# An antibody Fv against an Entamoeba FERM domain-containing protein

The target is a FERM domain-containing protein from Entamoeba histolytica, or possibly one domain of it. The site includes a helix bearing acidic and hydrophobic side chains, along with neighboring strands and loops.

Target sequence: MTKVVTMRIRFPKTYPVIYKTLRVDGELTVKASIEFIAEALHMPPEDGIGLYLPSAKKWLDNGTTLATYQEDIGEEVCLIHF

Starting Fv: VH: QVQLVQSGAEVKKPGASVKVSCKASGYTFTDYSIHWVRQAPGQGLEWMGNIFRSEGLTNYAEKFKNRVTMTRDTSISTAYMELSRLRSDDTAVYYCARPGDKTGFLYWGQGTLVTVSS VL: DIVMTQSPLSLPVTPGEPASISCRSSQNLSEIDVDNGVEWYLQKPGQSPQLLIYKTSNRLSGVPDRFSGSGSGTDFTLKISRVEAEDVGVYYCFQMSLLSVTFGQGTKVEIK

Here is the predicted structure of the unmutated complex.
Amino acid sequence: MTKVVTMRIRFPKTYPVIYKTLRVDGELTVKASIEFIAEALHMPPEDGIGLYLPSAKKWLDNGTTLATYQEDIGEEVCLIHF
Amino acid sequence: QVQLVQSGAEVKKPGASVKVSCKASGYTFTDYSIHWVRQAPGQGLEWMGNIFRSEGLTNYAEKFKNRVTMTRDTSISTAYMELSRLRSDDTAVYYCARPGDKTGFLYWGQGTLVTVSS
Amino acid sequence: DIVMTQSPLSLPVTPGEPASISCRSSQNLSEIDVDNGVEWYLQKPGQSPQLLIYKTSNRLSGVPDRFSGSGSGTDFTLKISRVEAEDVGVYYCFQMSLLSVTFGQGTKVEIK
Repeated sequence: MTKVVTMRIRFPKTYPVIYKTLRVDGELTVKASIEFIAEALHMPPEDGIGLYLPSAKKWLDNGTTLATYQEDIGEEVCLIHF
Repeated sequence: QVQLVQSGAEVKKPGASVKVSCKASGYTFTDYSIHWVRQAPGQGLEWMGNIFRSEGLTNYAEKFKNRVTMTRDTSISTAYMELSRLRSDDTAVYYCARPGDKTGFLYWGQGTLVTVSS
Repeated sequence: DIVMTQSPLSLPVTPGEPASISCRSSQNLSEIDVDNGVEWYLQKPGQSPQLLIYKTSNRLSGVPDRFSGSGSGTDFTLKISRVEAEDVGVYYCFQMSLLSVTFGQGTKVEIK
């Protein structure tokens, strides 16, 4: 059964949205989630973007599944350049 | 000049696997994802999944998650879709497709007919 | 999954007359995700699908202006103001959200 991860995401100013609560397939890696979000928004390919957790002052690891961070994800996750 | 050229038609028996190729040209292959869509005879389009531009990462439709594998060989600009444990209702035309810049699926392969029959 | 339901499924049209195709989503697309709207594809007989409209109302470059898309939430419409012989084929609506990627069942447009 697919695990759904709910995240409140702050986007870069170049994106067509500023804040959005998204439900994402938690079986995807962090990197695959970033790629799918960009693709769903029809954003052009862009390197150097990651998910940052401000409450823990850390980057989510690109190779780790999103579900692994489910209990760590707080009020907000930032989609930003390194 | 973007082109997606797929491998030829295949006839398979139930229980076998099929691997369809999609060779891309006219663009930098690693800058875009490749999506796979199938169409059973006389039926509608069904999205199966995609392989992302980065690191061979994939996203599969739940229906196919346990039977499909999408891969690529970037040295020859080719994407692959492999469907295992075939059954008769997997008979379909299989398409690869690439998104455009800020658009939907702008470029499509010509389709590959896979027939599954005993 | 988000089900996309098209109506009608078969649409015979006299050349020069308008056509209208409805697509309804099982969930409000603006509430579930990053509101991407719908896309419309045409599959002419014997051909691969071709993109006509993306983000509900944006015509792809080269698509005639007799095609227009509209809608929001759960209800989306493709209109062809004057059907031409080259417009025959099956029209599909499509949505991509983060948890579901689905096509409608298709609407066959044909000349009567």

Binder residues are marked VH or VL and numbered sequentially along each chain; all other residues are the target's. Every structure and result here reflects a model's prediction of the interface, not a laboratory measurement. Each mutant is made from, and compared with, the best design so far, called the parent.

## The helix and neighboring strands

Do L to F at VH position 57 and T to S at VH position 103 damage predicted binding?

Result: They do, severely. In the parent, VH L57 in CDR-H2 rests against target K31 and A32, and the backbone of VH T103 in CDR-H3 hydrogen-bonds to target H42. The mutant has no reliable placement on the target. The ring may crowd the helix, or serine may loosen the loop, but the two effects cannot be separated.

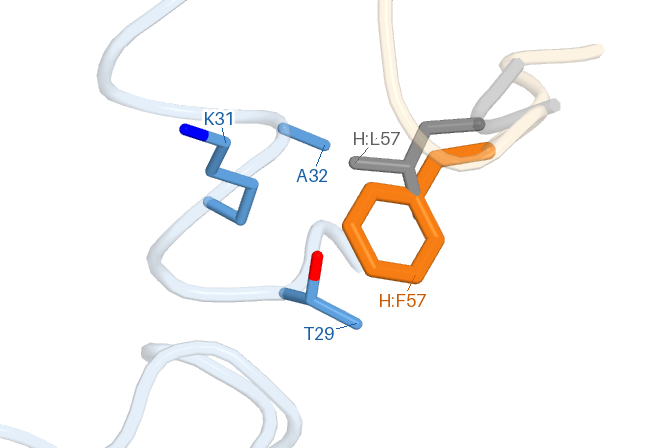
L to F at VH position 57 beside target T29, K31 and A32, with the old side chain gray, the new one orange and target residues blue. Here and below, any dashes link polar atoms that lie close in one sampled model; the text goes by what most predictions agree on, which may be fewer bonds.

Does L to I at VL position 99 strengthen modelled binding?

Result: No, it gets much weaker in the model. VL L99 in CDR-L3 nestles among target V4, R23, V24 and D25, and with isoleucine the docking becomes uncertain. The two side chains match in size, so the fit probably depends on shape: isoleucine branches closer to the backbone.

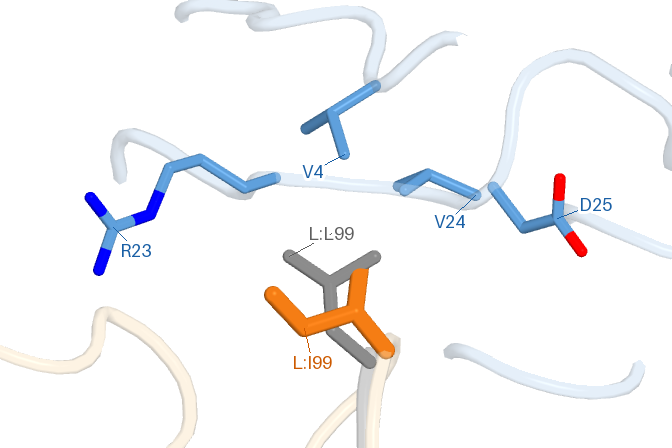
L to I at VL position 99, with target V4, R23, V24 and D25.

## CDR-H3 and the light-chain loops

Is G to T at VH position 104 expected to increase affinity?

Result: Yes, an increase is expected, and this mutant becomes the parent. Both residues only graze target H42, so local contacts do not explain the gain. Elsewhere, VL D33 gains a salt bridge to target R23 and VH E55 meets target K31, while VH R53 and VH K65 lose some contacts. Replacing a flexible glycine may steady CDR-H3.

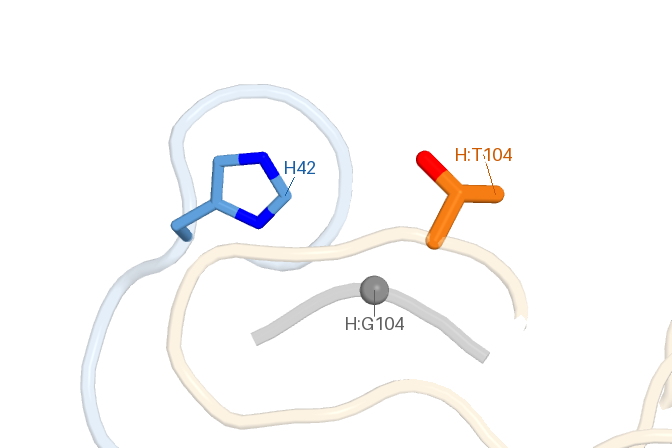
G to T at VH position 104, with target H42.

Are I to Y at VL position 32 and S to G at VL position 97 together enhancing, neutral or detrimental for predicted affinity?

Result: Enhancing, and both are carried forward. VL I32 in CDR-L1 hardly reaches target R23, whereas tyrosine lies against T21 and R23 and forms a backbone-to-backbone hydrogen bond with R23. VL position 97 skims target F36 either way. VH F52 and VH R53 gain contacts, while VH E55 and VL D33 lose some. A broad ring covering the strand is a plausible source of the gain, though neither change is tested alone.

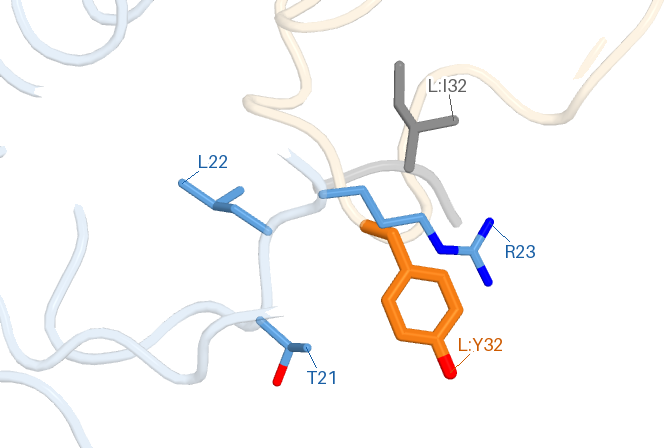
I to Y at VL position 32, with target T21, L22 and R23.

Do T to P at VH position 103 and S to M at VL position 30 make a better predicted binder?

Result: No, a far worse one. In this parent VH T103 only brushes target H42, and the backbone of VL S30 hydrogen-bonds to target K20. No dependable complex emerges for the mutant. Proline could distort CDR-H3, or methionine could disturb CDR-L1.

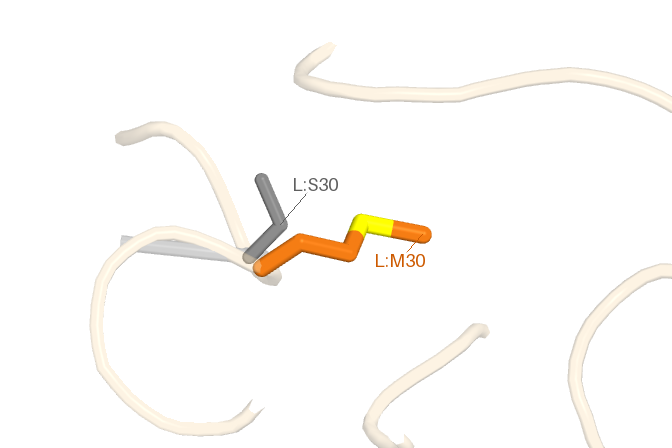
S to M at VL position 30, with no target residue near enough to be drawn.

## Around target E39 and H42

Does N to D at VH position 50 harm computed binding?

Result: It does; computed binding suffers greatly. VH N50 in CDR-H2 sits just within reach of target E39, and the aspartate mutant cannot be placed with confidence. The shape hardly changes, so repulsion between two negative charges is the likely cause.

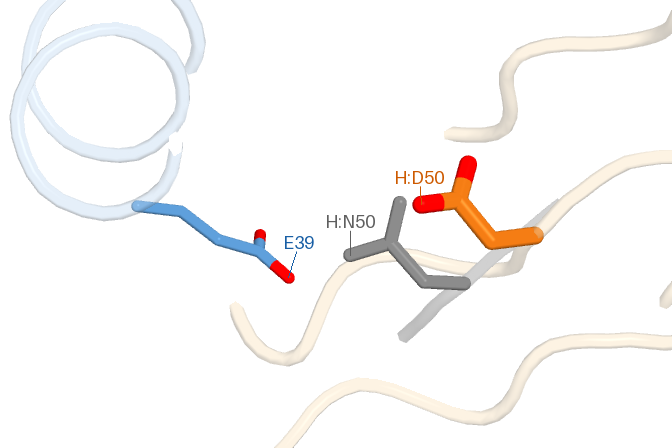
N to D at VH position 50, with target E39.

Do T to K at VH position 104 and G to S at VL position 97 strengthen predicted binding?

Result: No, it gets weaker. Where VH T104 grazes target H42, lysine presses against it and hydrogen-bonds to both H42 and the A40 backbone. VH D101 also gains a backbone hydrogen bond to H42, and the restored VL serine still only skims target F36. However, VH F52 loses its packing with target E39, and VH N59 with F36. The new bonds may not repay those losses and the cost of partly burying a charge, though the serine could also contribute.

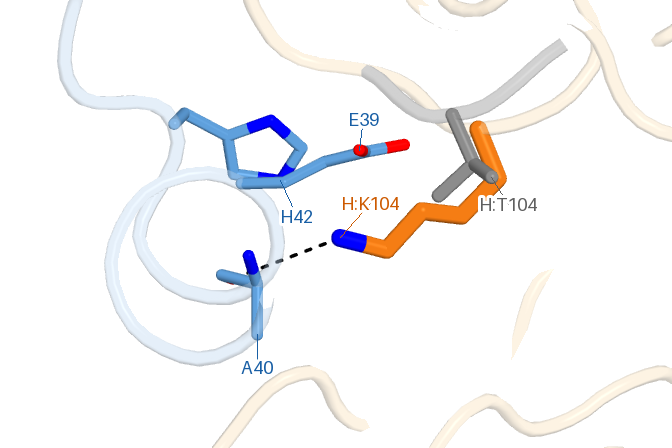
T to K at VH position 104, with target E39, A40 and H42.

Is F to L at VH position 52 expected to raise affinity?

Result: No; about the same affinity is expected, and the parent keeps phenylalanine. Leucine covers the same target residues, E35, F36 and E39, and a few contacts appear elsewhere. This position seems to need hydrophobic bulk against the helix, with or without a ring.

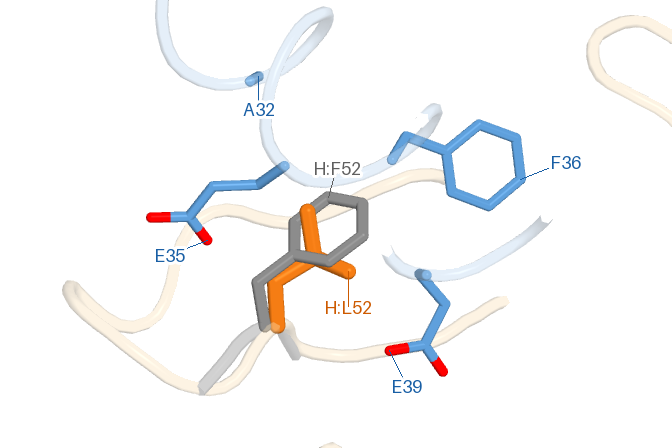
F to L at VH position 52, with target A32, E35, F36 and E39.

## CDR-L1 and CDR-H2

Is the predicted effect of D to W at VL position 33 with D to E at VL position 35 enhancing, neutral or detrimental?

Result: Strongly detrimental. VL D33 lightly touches target K20, T21 and L22, and tryptophan merely brushes K20 and L22. Neither residue at VL position 35 makes a lasting target contact. The contacts do not explain the drop; an effect on the shape of CDR-L1 is possible.

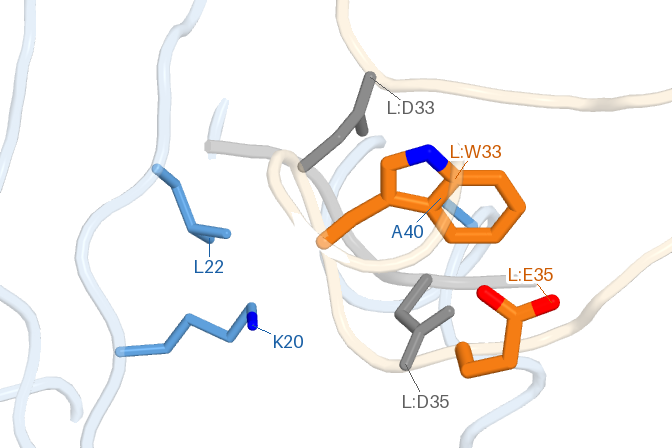
D to W at VL position 33 and D to E at VL position 35, with target K20, L22 and A40.

Does R to S at VH position 53 make this a better binder in the model?

Result: No, a much worse one. VH R53 forms a salt bridge with target E35, hydrogen-bonds to the M43 backbone and leans on P45. With serine, no convincing binding arrangement is found. A short, neutral side chain presumably lacks both the reach and the charge for these jobs.

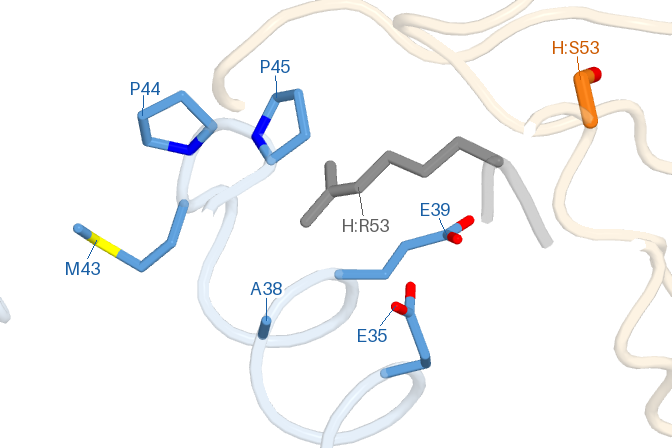
R to S at VH position 53, with target residues including E35, E39, M43 and P45.

Does N to H at VH position 50 damage predicted binding?

Result: It doesn't; predicted binding improves, and this mutant becomes the parent. Asparagine only grazes target E39, while histidine settles against F36, although VH F52 loses its packing with E39. The ring probably adds useful contact with the helix without the negative charge that aspartate brings.

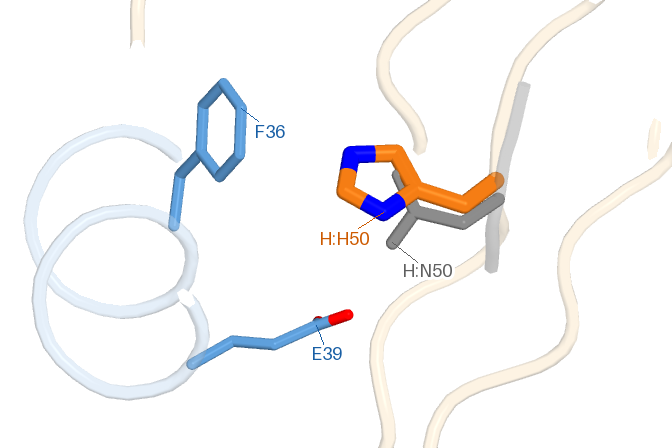
N to H at VH position 50, with target F36 and E39.

## The hydrophobic patch and the helix ends

Does L to F at VL position 99 strengthen computed binding?

Result: No, it gets weaker. Phenylalanine keeps the contact with target V4 but gives up R23, V24 and D25. New contacts from VL Q27 to target R23 and from VL V34 to target L22 apparently do not compensate. Together with the isoleucine mutant, this suggests a niche shaped for leucine.

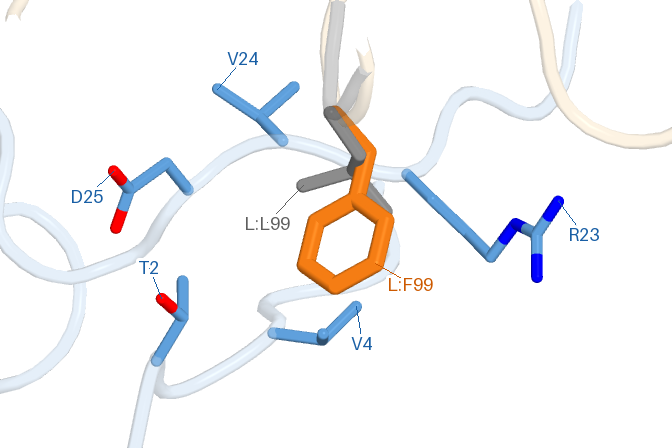
L to F at VL position 99, with target T2, V4, R23, V24 and D25.

Is E to R at VH position 55 expected to increase affinity?

Result: No; a large decrease is expected. In this parent VH E55 lies against target K31, and the arginine mutant has no trustworthy docked structure. Reversing the charge beside a lysine probably introduces repulsion.

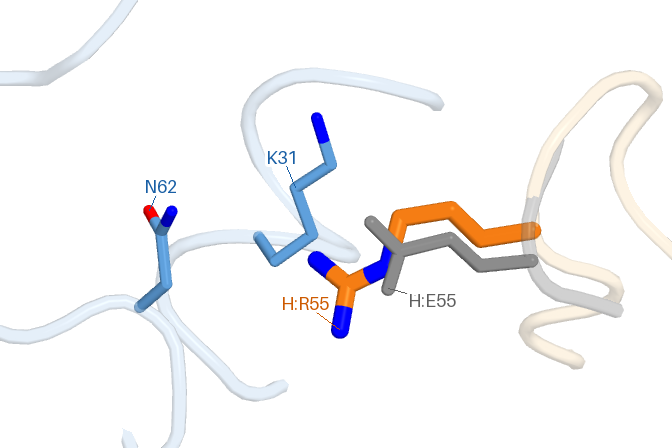
E to R at VH position 55, with target K31 and N62.

Is K to E at VH position 102 enhancing, neutral or detrimental for modelled affinity?

Result: Detrimental, by a wide margin. VH K102 hydrogen-bonds to target H42 through its backbone, and the mutant's placement is uncertain. Glutamate could in principle keep that bond, so the contact alone does not explain the loss. The acidic surface nearby may repel the new charge.

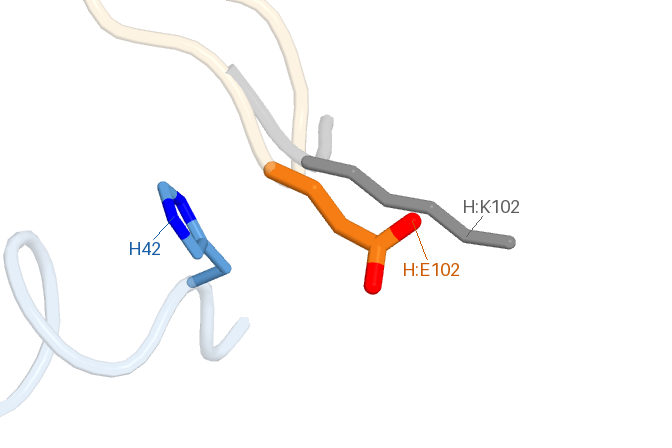
K to E at VH position 102, with target H42.

Do D to W at VH position 101 and L to A at VL position 98 make a better predicted binder?

Result: No, a far worse one. VH D101 scarcely meets target H42, while VL L98 fills a hydrophobic patch of target L22, F36 and I37. The mutant yields no reliable complex. Alanine would likely leave a gap there, although the bulky tryptophan may also disrupt CDR-H3.

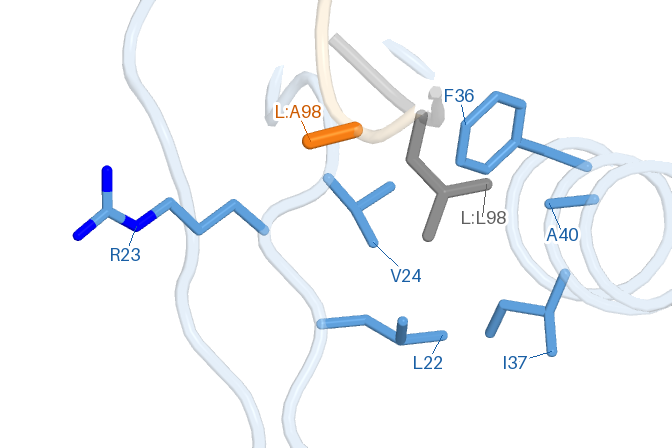
L to A at VL position 98, with target residues including L22, F36 and I37.

## The whole interface

The best design carries N to H at VH position 50, G to T at VH position 104, I to Y at VL position 32 and S to G at VL position 97. It is predicted to bind far better than the starting Fv, with a confidently modelled interface.

Final Fv: VH: QVQLVQSGAEVKKPGASVKVSCKASGYTFTDYSIHWVRQAPGQGLEWMGHIFRSEGLTNYAEKFKNRVTMTRDTSISTAYMELSRLRSDDTAVYYCARPGDKTTFLYWGQGTLVTVSS VL: DIVMTQSPLSLPVTPGEPASISCRSSQNLSEYDVDNGVEWYLQKPGQSPQLLIYKTSNRLSGVPDRFSGSGSGTDFTLKISRVEAEDVGVYYCFQMGLLSVTFGQGTKVEIK

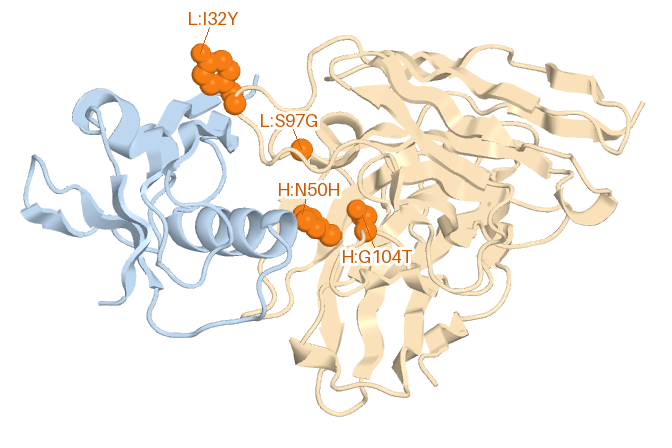
The final complex, with the target pale blue, the binder pale orange and side chains that differ from the start as orange spheres.

What does this target want from a binder? The predictions favor closely fitted hydrophobic side chains: leucine at VL 98 against target L22, F36 and I37, and leucine at VL 99 against V4 and V24. They also favor histidine at VH 50 and phenylalanine or leucine at VH 52 over target F36, threonine at VH 104, and tyrosine at VL 32 along the strand, paired with glycine at VL 97.

Around this core, the favored design offers hydrogen bonds from VH S33 and VH H35 to target E39, and from VH S54 to E35. It keeps positive side chains at VH 53 and VH 102, and glutamate at VH 55 beside target K31. The predictions argue against acids at VH 50 or VH 102, arginine at VH 55, shortening VH R53 and reshaping VL L99, even when the replacement looks conservative.